Q: The target is a DUF4242 domain-containing protein from Mesorhizobium: MPRYLVERTFPDGLVVPINDAGVDAMNGVITRNAEKGVTWVQSFVSPDKKHSFCIYDGPSPEAIRSTAQKNSLPVDKITEVRVLDPYFYR

The starting nanobody, numbered sequentially along its chain, is: QVQLQESGGGLVQAGGSLRLSCTTSGFNYSNSYISWFRQAPGEEREFVGRILLYSGRTRYADSVKGRFTISRDNAKNTFYLQMNSLKTEDTAVYYCAAKHVFMRVQYWGQGTQVTVSS

In silico complex, binder last:
Amino acid sequence: MPRYLVERTFPDGLVVPINDAGVDAMNGVITRNAEKGVTWVQSFVSPDKKHSFCIYDGPSPEAIRSTAQKNSLPVDKITEVRVLDPYFYR
Amino acid sequence: QVQLQESGGGLVQAGGSLRLSCTTSGFNYSNSYISWFRQAPGEEREFVGRILLYSGRTRYADSVKGRFTISRDNAKNTFYLQMNSLKTEDTAVYYCAAKHVFMRVQYWGQGTQVTVSS
């Protein structure tokens, strides 16, 4: 399964609430992603919360962009990536 | 451009019922919730209730619980506040608001006046 890095900008700052609204929204994201074969792997967020770097597995960059639109999430750039893990070289 | 417009306000006798509508346009409902607020003259804006848009789960302020119900009509992009057993204390301008859970921005309607007479 190809892996993608998605860069996003949030001019007013990303909010990630740990409450019932946050859980509800995240369950929606997971469901909409699954409809396009997209799996969230991991995300990194800048300290000022204005930038995110999100890792997904999915069939194509078009699938990644489609789920971002369905989830109302911005996309600055999508880059196909591969994993380099120091453990692989032991 | 996101727009919210409330309607259905008016004058009603205590004990009566009224249904408010909030029509939305240009708003993506993914990862969002819709809330109702009210503001009486000289008072701060008060939370009334909220509907979470993935699950449909609702929550209400204690002052209206059991009397008010929020619902959604997906076909019309419209949200309702059904107000039953109205009291004079319910007199206020009622606002709907839409919020994306992951973003700070919140969108407001212009409000609709509800007046409950004894």
């Amino acid at each position: 399964m190809p892996r993608y890095l998605v860069e996003r900008t949030f001019p007013d700052g990303l909010v990630v609430p740990i409450n019932d609204a946050g859980v509800d929204a995240m369950n929606g994201v997971i469901t909409r992603n699954a409809e396009k074969g997209v799996t969230w792997v991991q995300s990194f967020v800048s300290p000022d919360k204005k930038h995110s770097f999100c890792i997904y597995d999915g069939p194509s960059p078009e699938a990644i962009r489609s789920t971002a639109q369905k989830n109302s999430l911005p996309v600055d750039k999508i880059t196909e990536v591969r994993v380099l893990d120091p453990y692989f070289y032991r | 451009q996101v727009q919210l417009q409330e309607s259905g306000g008016g004058l009603v006798q205590a004990g009566g019922s009224l249904r408010l509508s909030c029509t939305t346009s240009g708003f993506n409902y993914s990862n969002s919730y819709i809330s109702w607020f009210r503001q009486a003259p000289g008072e701060e804006r008060e939370f009334v209730g909220r509907i979470l848009l993935y699950s449909g789960r609702t929550r209400y302020a204690d002052s209206v619980k059991g009397r008010f119900t929020i619902s959604r009509d997906n076909a019309k992009n419209t949200f309702y506040l059904q107000m039953n057993s109205l009291k004079t204390e319910d007199t206020a301008v009622y606002y709907c608001a839409a919020k994306h859970v992951f973003m700070r921005v919140q969108y407001w309607g212009q409000g609709t006046q509800v007046t409950v007479s004894s």

A: Every structure and binding outcome discussed here is computed rather than measured.

Q: In the first trial, is changing the binder's Ser30 to Asn and Ser55 to Gly favourable for binding?

A: Strongly unfavourable, by prediction. Ser30 in CDR1 hydrogen-bonds to the target's Lys70 backbone and touches Asn71, while Ser55 in CDR2 bonds to target Asp24 through both backbone and side chain. The mutant has no reliable placement. Losing the Ser55 hydroxyl may matter, but neither mutation can be blamed alone.

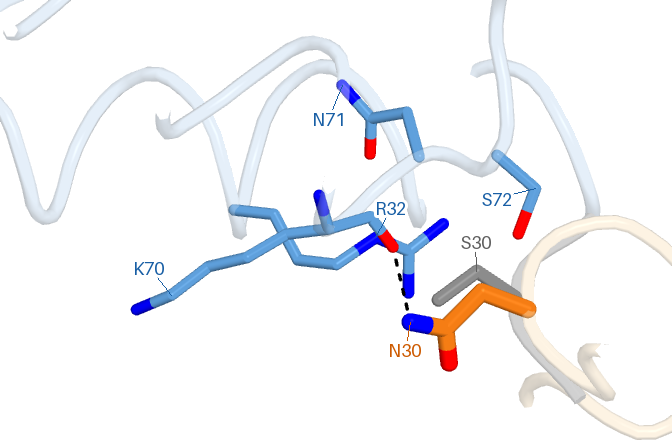
Ser30 to Asn near target Lys70 and Asn71, with the old side chain gray, the new one orange and target residues blue. The close-ups each come from a single predicted structure, whose polar contacts are dashed; the text follows the consensus of the predictions, so the two can differ.

Q: Does Val101 to Glu strengthen or weaken the complex?

A: It weakens the predicted complex. This CDR3 valine rests against the target's Pro17, Ala21 and Ala25. The glutamate's contacts are uncertain, but such a nonpolar patch probably offers a charge nothing in return for shedding its water.

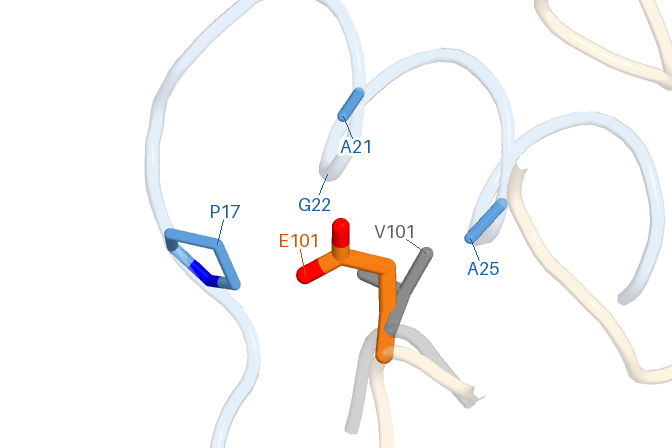
Val101 to Glu beside target Pro17, Ala21 and Ala25.

Q: Does binding rise after Asn31 to Ser with Leu52 to Lys?

A: No, predicted binding falls sharply. Asn31 in CDR1 touches target Ala25 and hydrogen-bonds to Arg32 and the Asn71 backbone. Leu52 in CDR2 covers the target's helical Asp20, Ala21 and Asp24. No dependable arrangement emerges; serine may be too short, or lysine may fit poorly despite the nearby acids.

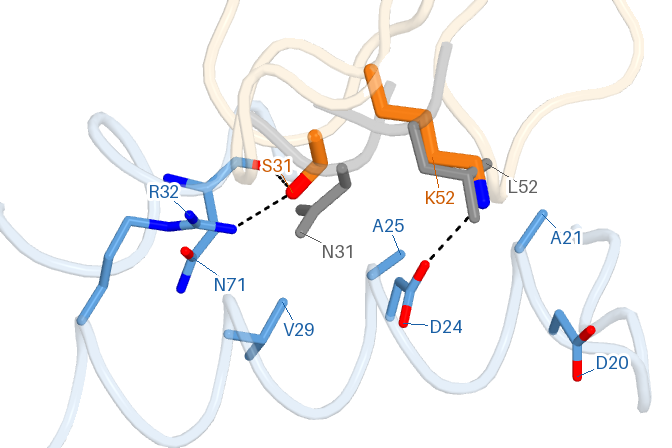
Asn31 to Ser and Leu52 to Lys, with target Asp20, Asp24, Arg32 and Asn71.

Q: Should Ser55 to Tyr with Phe102 to Ile go into affinity maturation?

A: No; the pair is expected to undermine binding badly. Phe102 in CDR3 lies against target Ala25 and Met26 and makes a backbone-to-backbone hydrogen bond with Val15. The new contacts are unresolved. Tyrosine could crowd target Asp24, and isoleucine could be a poor substitute for a flat ring.

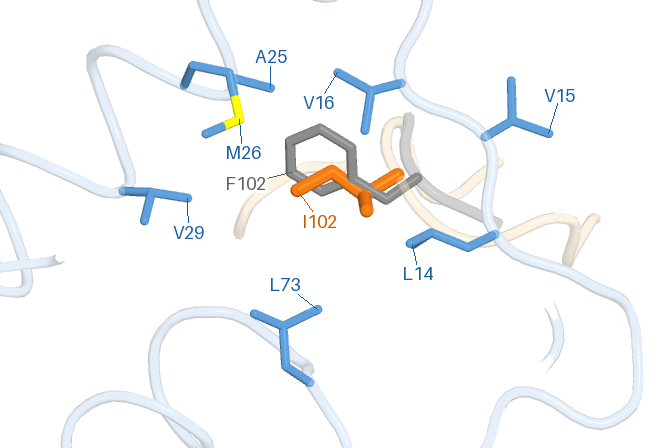
Phe102 to Ile among target Val15, Ala25 and Met26.

Q: Does Tyr33 to Arg with Phe102 to Tyr improve binding?

A: No, it makes modelled binding far worse, with no trustworthy docking. Tyr33 in CDR1 touches target Ala21, so both mutations bring more polar groups to nonpolar contacts. Either could be responsible.

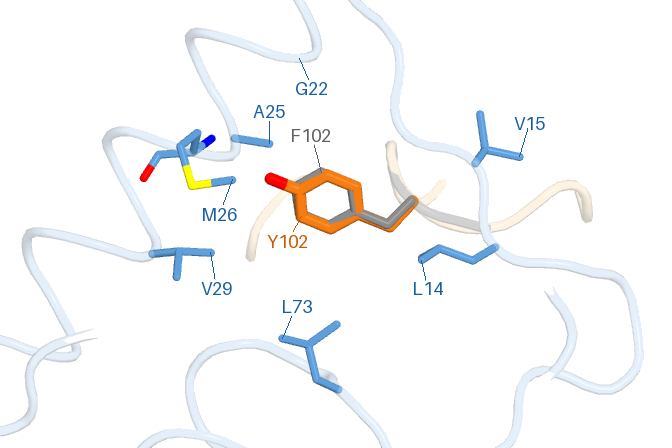
Phe102 to Tyr near target Leu14, Ala25 and Met26.

Q: Is Phe102 to Glu alone favourable or unfavourable?

A: Very unfavourable in the prediction, which cannot settle on a binding geometry. This isolates position 102: the ring's fit against target Ala25 and Met26 appears important, and a carboxylate is ill suited to that greasy surface.

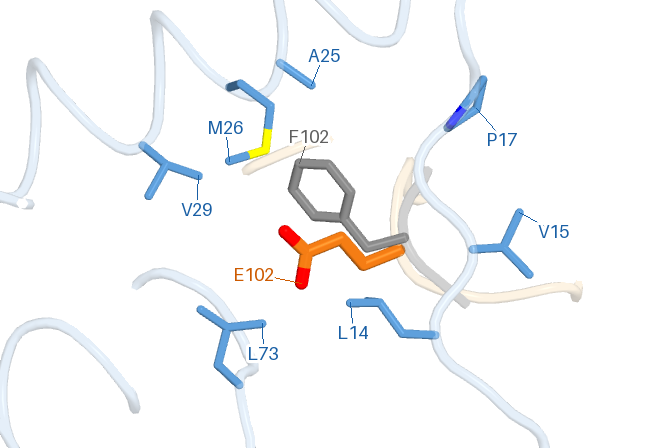
Phe102 to Glu, with target Val15, Ala25 and Met26.

Q: Does Asn31 to Gly with Tyr54 to Asp strengthen or weaken the complex?

A: Neither, as computed, so the start remains the running best. Glycine gives up the Asn31 hydrogen bonds and only grazes target Ala25 and Arg32. Tyr54 in CDR2 lies along the target's Asp24, Asn27, Gly28 and Thr31, bonding to Thr31 and, through its backbone, Asp24. Aspartate instead forms a salt bridge with target Arg32 but sits near the like-charged Asp24. Binder Val105 also gains contact with target Asp12, so gains may offset losses.

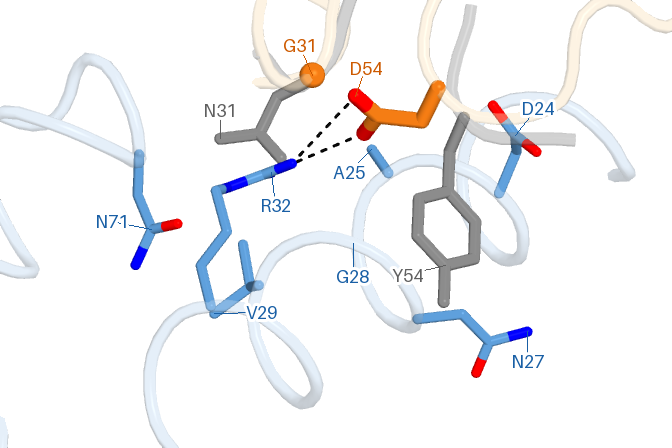
Tyr54 to Asp and Asn31 to Gly, with target Asp24, Ala25 and Arg32.

Q: Does binding rise after Ser30 to Pro?

A: No, predicted binding stays about flat, and proline is not kept. The hydrogen bond to the target's Lys70 backbone disappears, while the ring leans on target Arg32 and Asn71. Packing can apparently stand in for that bond.

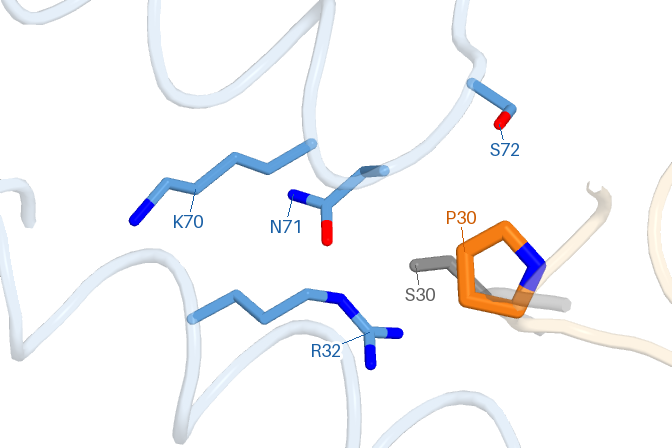
Ser30 to Pro beside target Arg32, Lys70 and Asn71.

Q: Should Ser30 to Thr with Phe102 to Val go into affinity maturation?

A: No; together they are predicted to undermine binding. Threonine retains a hydroxyl, whereas valine removes the ring that meets target Ala25 and Met26. That makes valine the likelier culprit, but the mutant's placement is uncertain and this trial cannot separate the two.

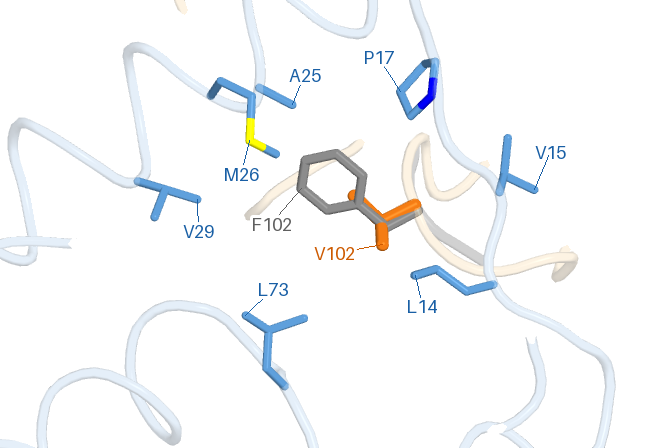
Phe102 to Val near target Val15, Ala25 and Met26.

Q: Does Met103 to Phe with Arg104 to Lys improve binding?

A: Yes, predicted binding improves, and both CDR3 mutations enter the running best. Phe103 meets target Phe10 as methionine does, perhaps with a better fit between rings. Lys104 preserves arginine's hydrogen bond to the target's Asp12 backbone and its contacts with Asp12 and Val15. Binder Phe102 now also reaches target Leu14. The credit belongs to the pair.

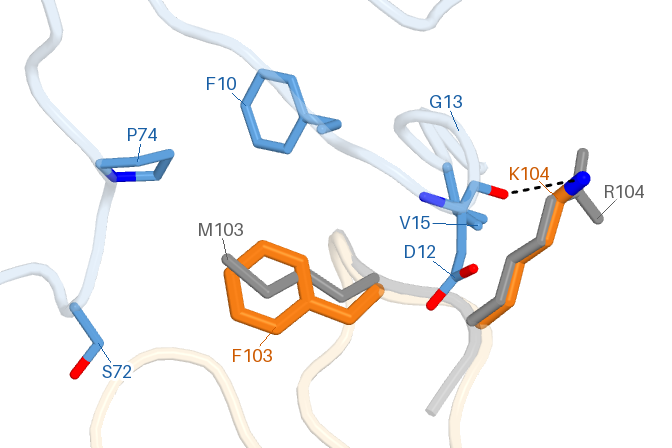
Met103 to Phe and Arg104 to Lys, with target Phe10, Asp12 and Val15.

Q: On that background, is Asn31 to Ile with Arg50 to Glu favourable?

A: Highly unfavourable, as modelled. The Asn31 hydrogen bonds vanish, as does the salt bridge from Arg50 in CDR2 to target Asp20, which glutamate would tend to repel. Neither replacement keeps a stable contact. Binder Tyr29 picks up target Arg32 and Lys70, and binder Leu53 bonds through its backbone to target Asp24. However, binder Ser30 loses target Lys70 and Asn71, and binder Val101 loses target Pro17, suggesting a shifted interface.

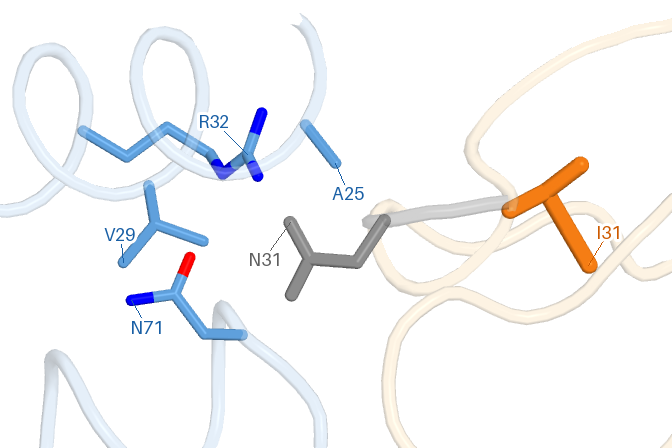
Asn31 to Ile among target Ala25, Arg32 and Asn71.

Q: Does Tyr54 to Asp with Gln106 to Glu strengthen or weaken the complex?

A: It weakens the modelled complex. Aspartate again trades tyrosine's helix contacts for a salt bridge to target Arg32 and an awkward proximity to Asp24. Position 106 in CDR3 makes no lasting contact either way, which points toward position 54.

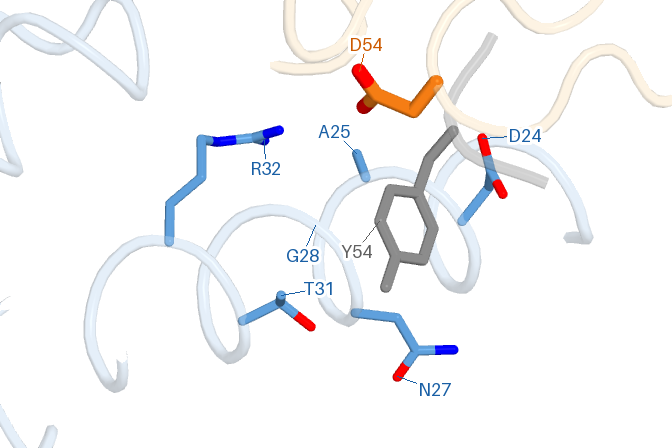
Tyr54 to Asp near target Asp24, Thr31 and Arg32.

Q: Does binding rise after Tyr54 to Asp with Lys104 to Arg?

A: No, computed binding falls. Arginine makes the same contacts as lysine, and binder Asn28, Ser30 and His100 gain contacts with target Ser72. Asp54 bridges to target Arg32 without closely approaching Asp24, so repulsion alone seems insufficient to explain the loss.

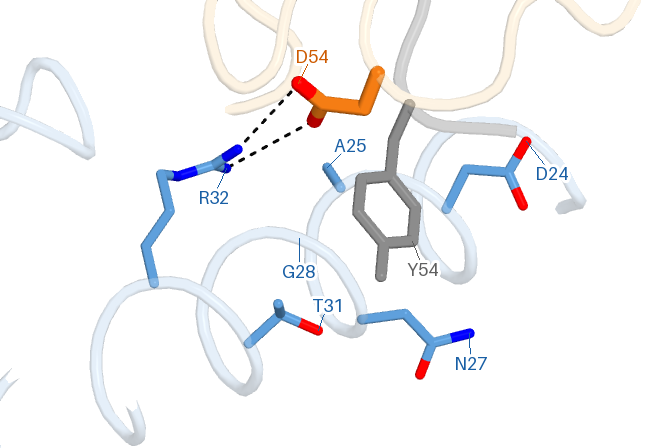
Tyr54 to Asp, with target Asn27, Gly28 and Arg32.

Q: Should Tyr54 to Asp alone go into affinity maturation?

A: No; it is expected to reduce binding by itself. The salt bridge to target Arg32 comes with the nearby charge of Asp24. Binder Asn28 and Ser30 gain contacts with target Ser72, while Ser30 loses target Asn71. Tyrosine's broad helix contact seems worth more here. The earlier neutral result involves Gly31 and the original CDR3, so context may matter.

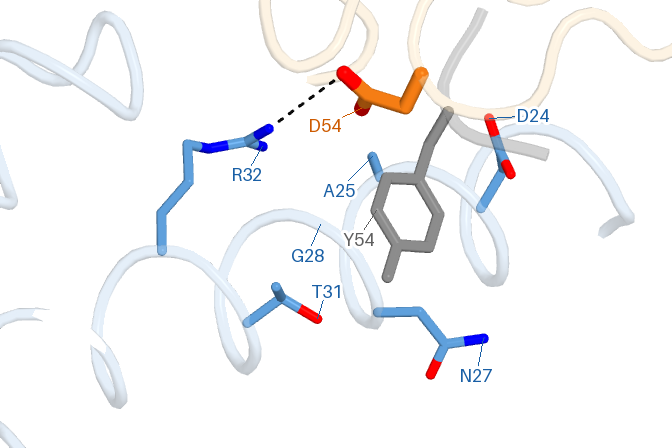
Tyr54 to Asp alongside target Asp24, Gly28, Thr31 and Arg32.

Q: Does Ser30 to Thr alone improve binding?

A: Yes, by prediction, and it joins the running best. Threonine gives up the bond to the target's Lys70 backbone and nestles against Asn71 and Ser72, plausibly helped by its extra methyl group. Binder Tyr54 loses its packing against target Thr31 but keeps the hydrogen bond. This result further implicates Val102 in the earlier pairing, although the background differs.

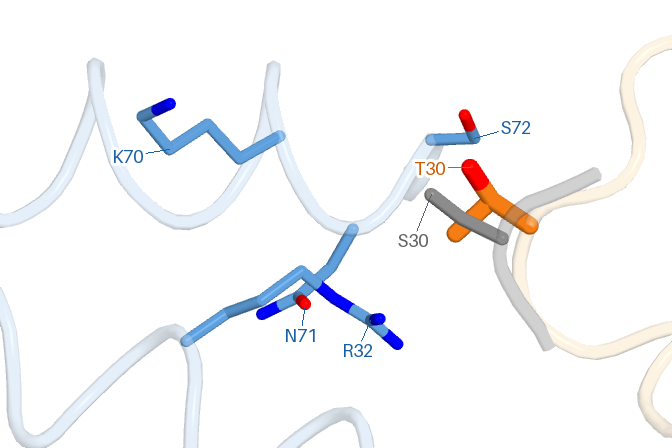
Ser30 to Thr beside target Lys70, Asn71 and Ser72.

Q: Is Leu52 to Trp with Ser55 to His favourable or unfavourable?

A: Markedly unfavourable for predicted binding, with no convincing bound arrangement. Leucine and serine both sit against target Asp24, and two bulky rings may overcrowd that stretch of helix. Their separate effects are unknown.

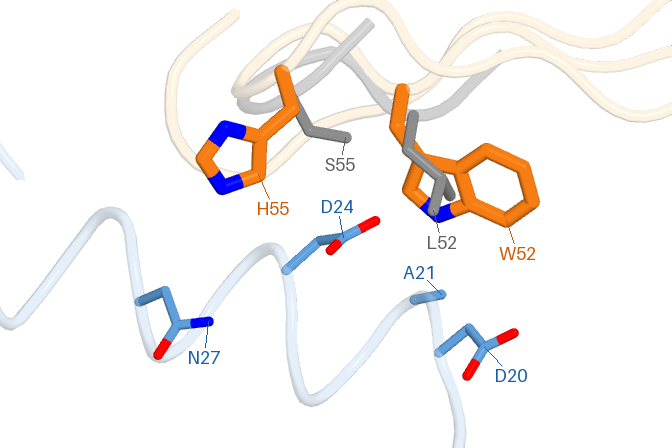
Leu52 to Trp and Ser55 to His, with target Asp20, Ala21 and Asp24.

Q: Which design is best overall?

A: The one carrying Ser30 to Thr, Met103 to Phe and Arg104 to Lys. It is predicted to bind far better than the start, with moderate confidence in its interface. Its sequence is: QVQLQESGGGLVQAGGSLRLSCTTSGFNYTNSYISWFRQAPGEEREFVGRILLYSGRTRYADSVKGRFTISRDNAKNTFYLQMNSLKTEDTAVYYCAAKHVFFKVQYWGQGTQVTVSS

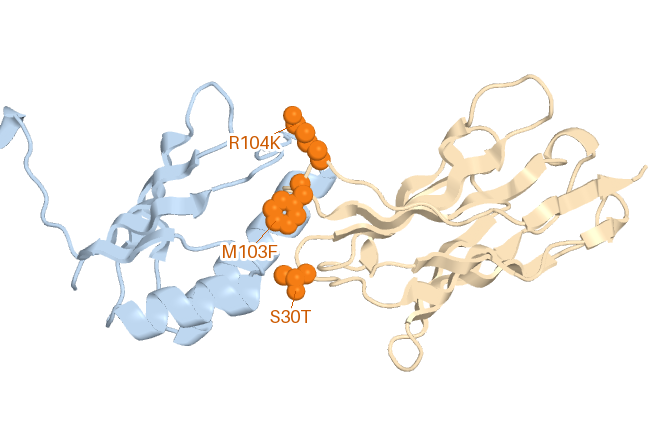
The final complex, with the target pale blue, the binder pale orange and the mutated side chains as orange spheres.

Q: What does this target want from a binder?

A: The predictions favour a hydrophobic CDR3: Val101 against target Pro17, Ala21 and Ala25, Phe102 against target Leu14, Ala25 and Met26, and Phe103 against target Phe10, accompanied by Lys104 at target Asp12.

Along the target's helix, they favour binder Leu52, a broad ring at Tyr54 and a small hydrogen-bonding Ser55, all meeting target Asp24. Binder Arg50 and Arg59 supply positive charge opposite target Asp20. In CDR1, they favour compact Thr30 against target Asn71 and Ser72. Binder Asn31 adds hydrogen bonds, though glycine is tolerated there in one pairing.

They argue against acidic residues at binder positions 101, 102 and, in the improved design, 54. Paired mutations also suggest, less certainly, avoiding other replacements for Phe102, extra bulk at 52 and 55, and charge reversal at 50.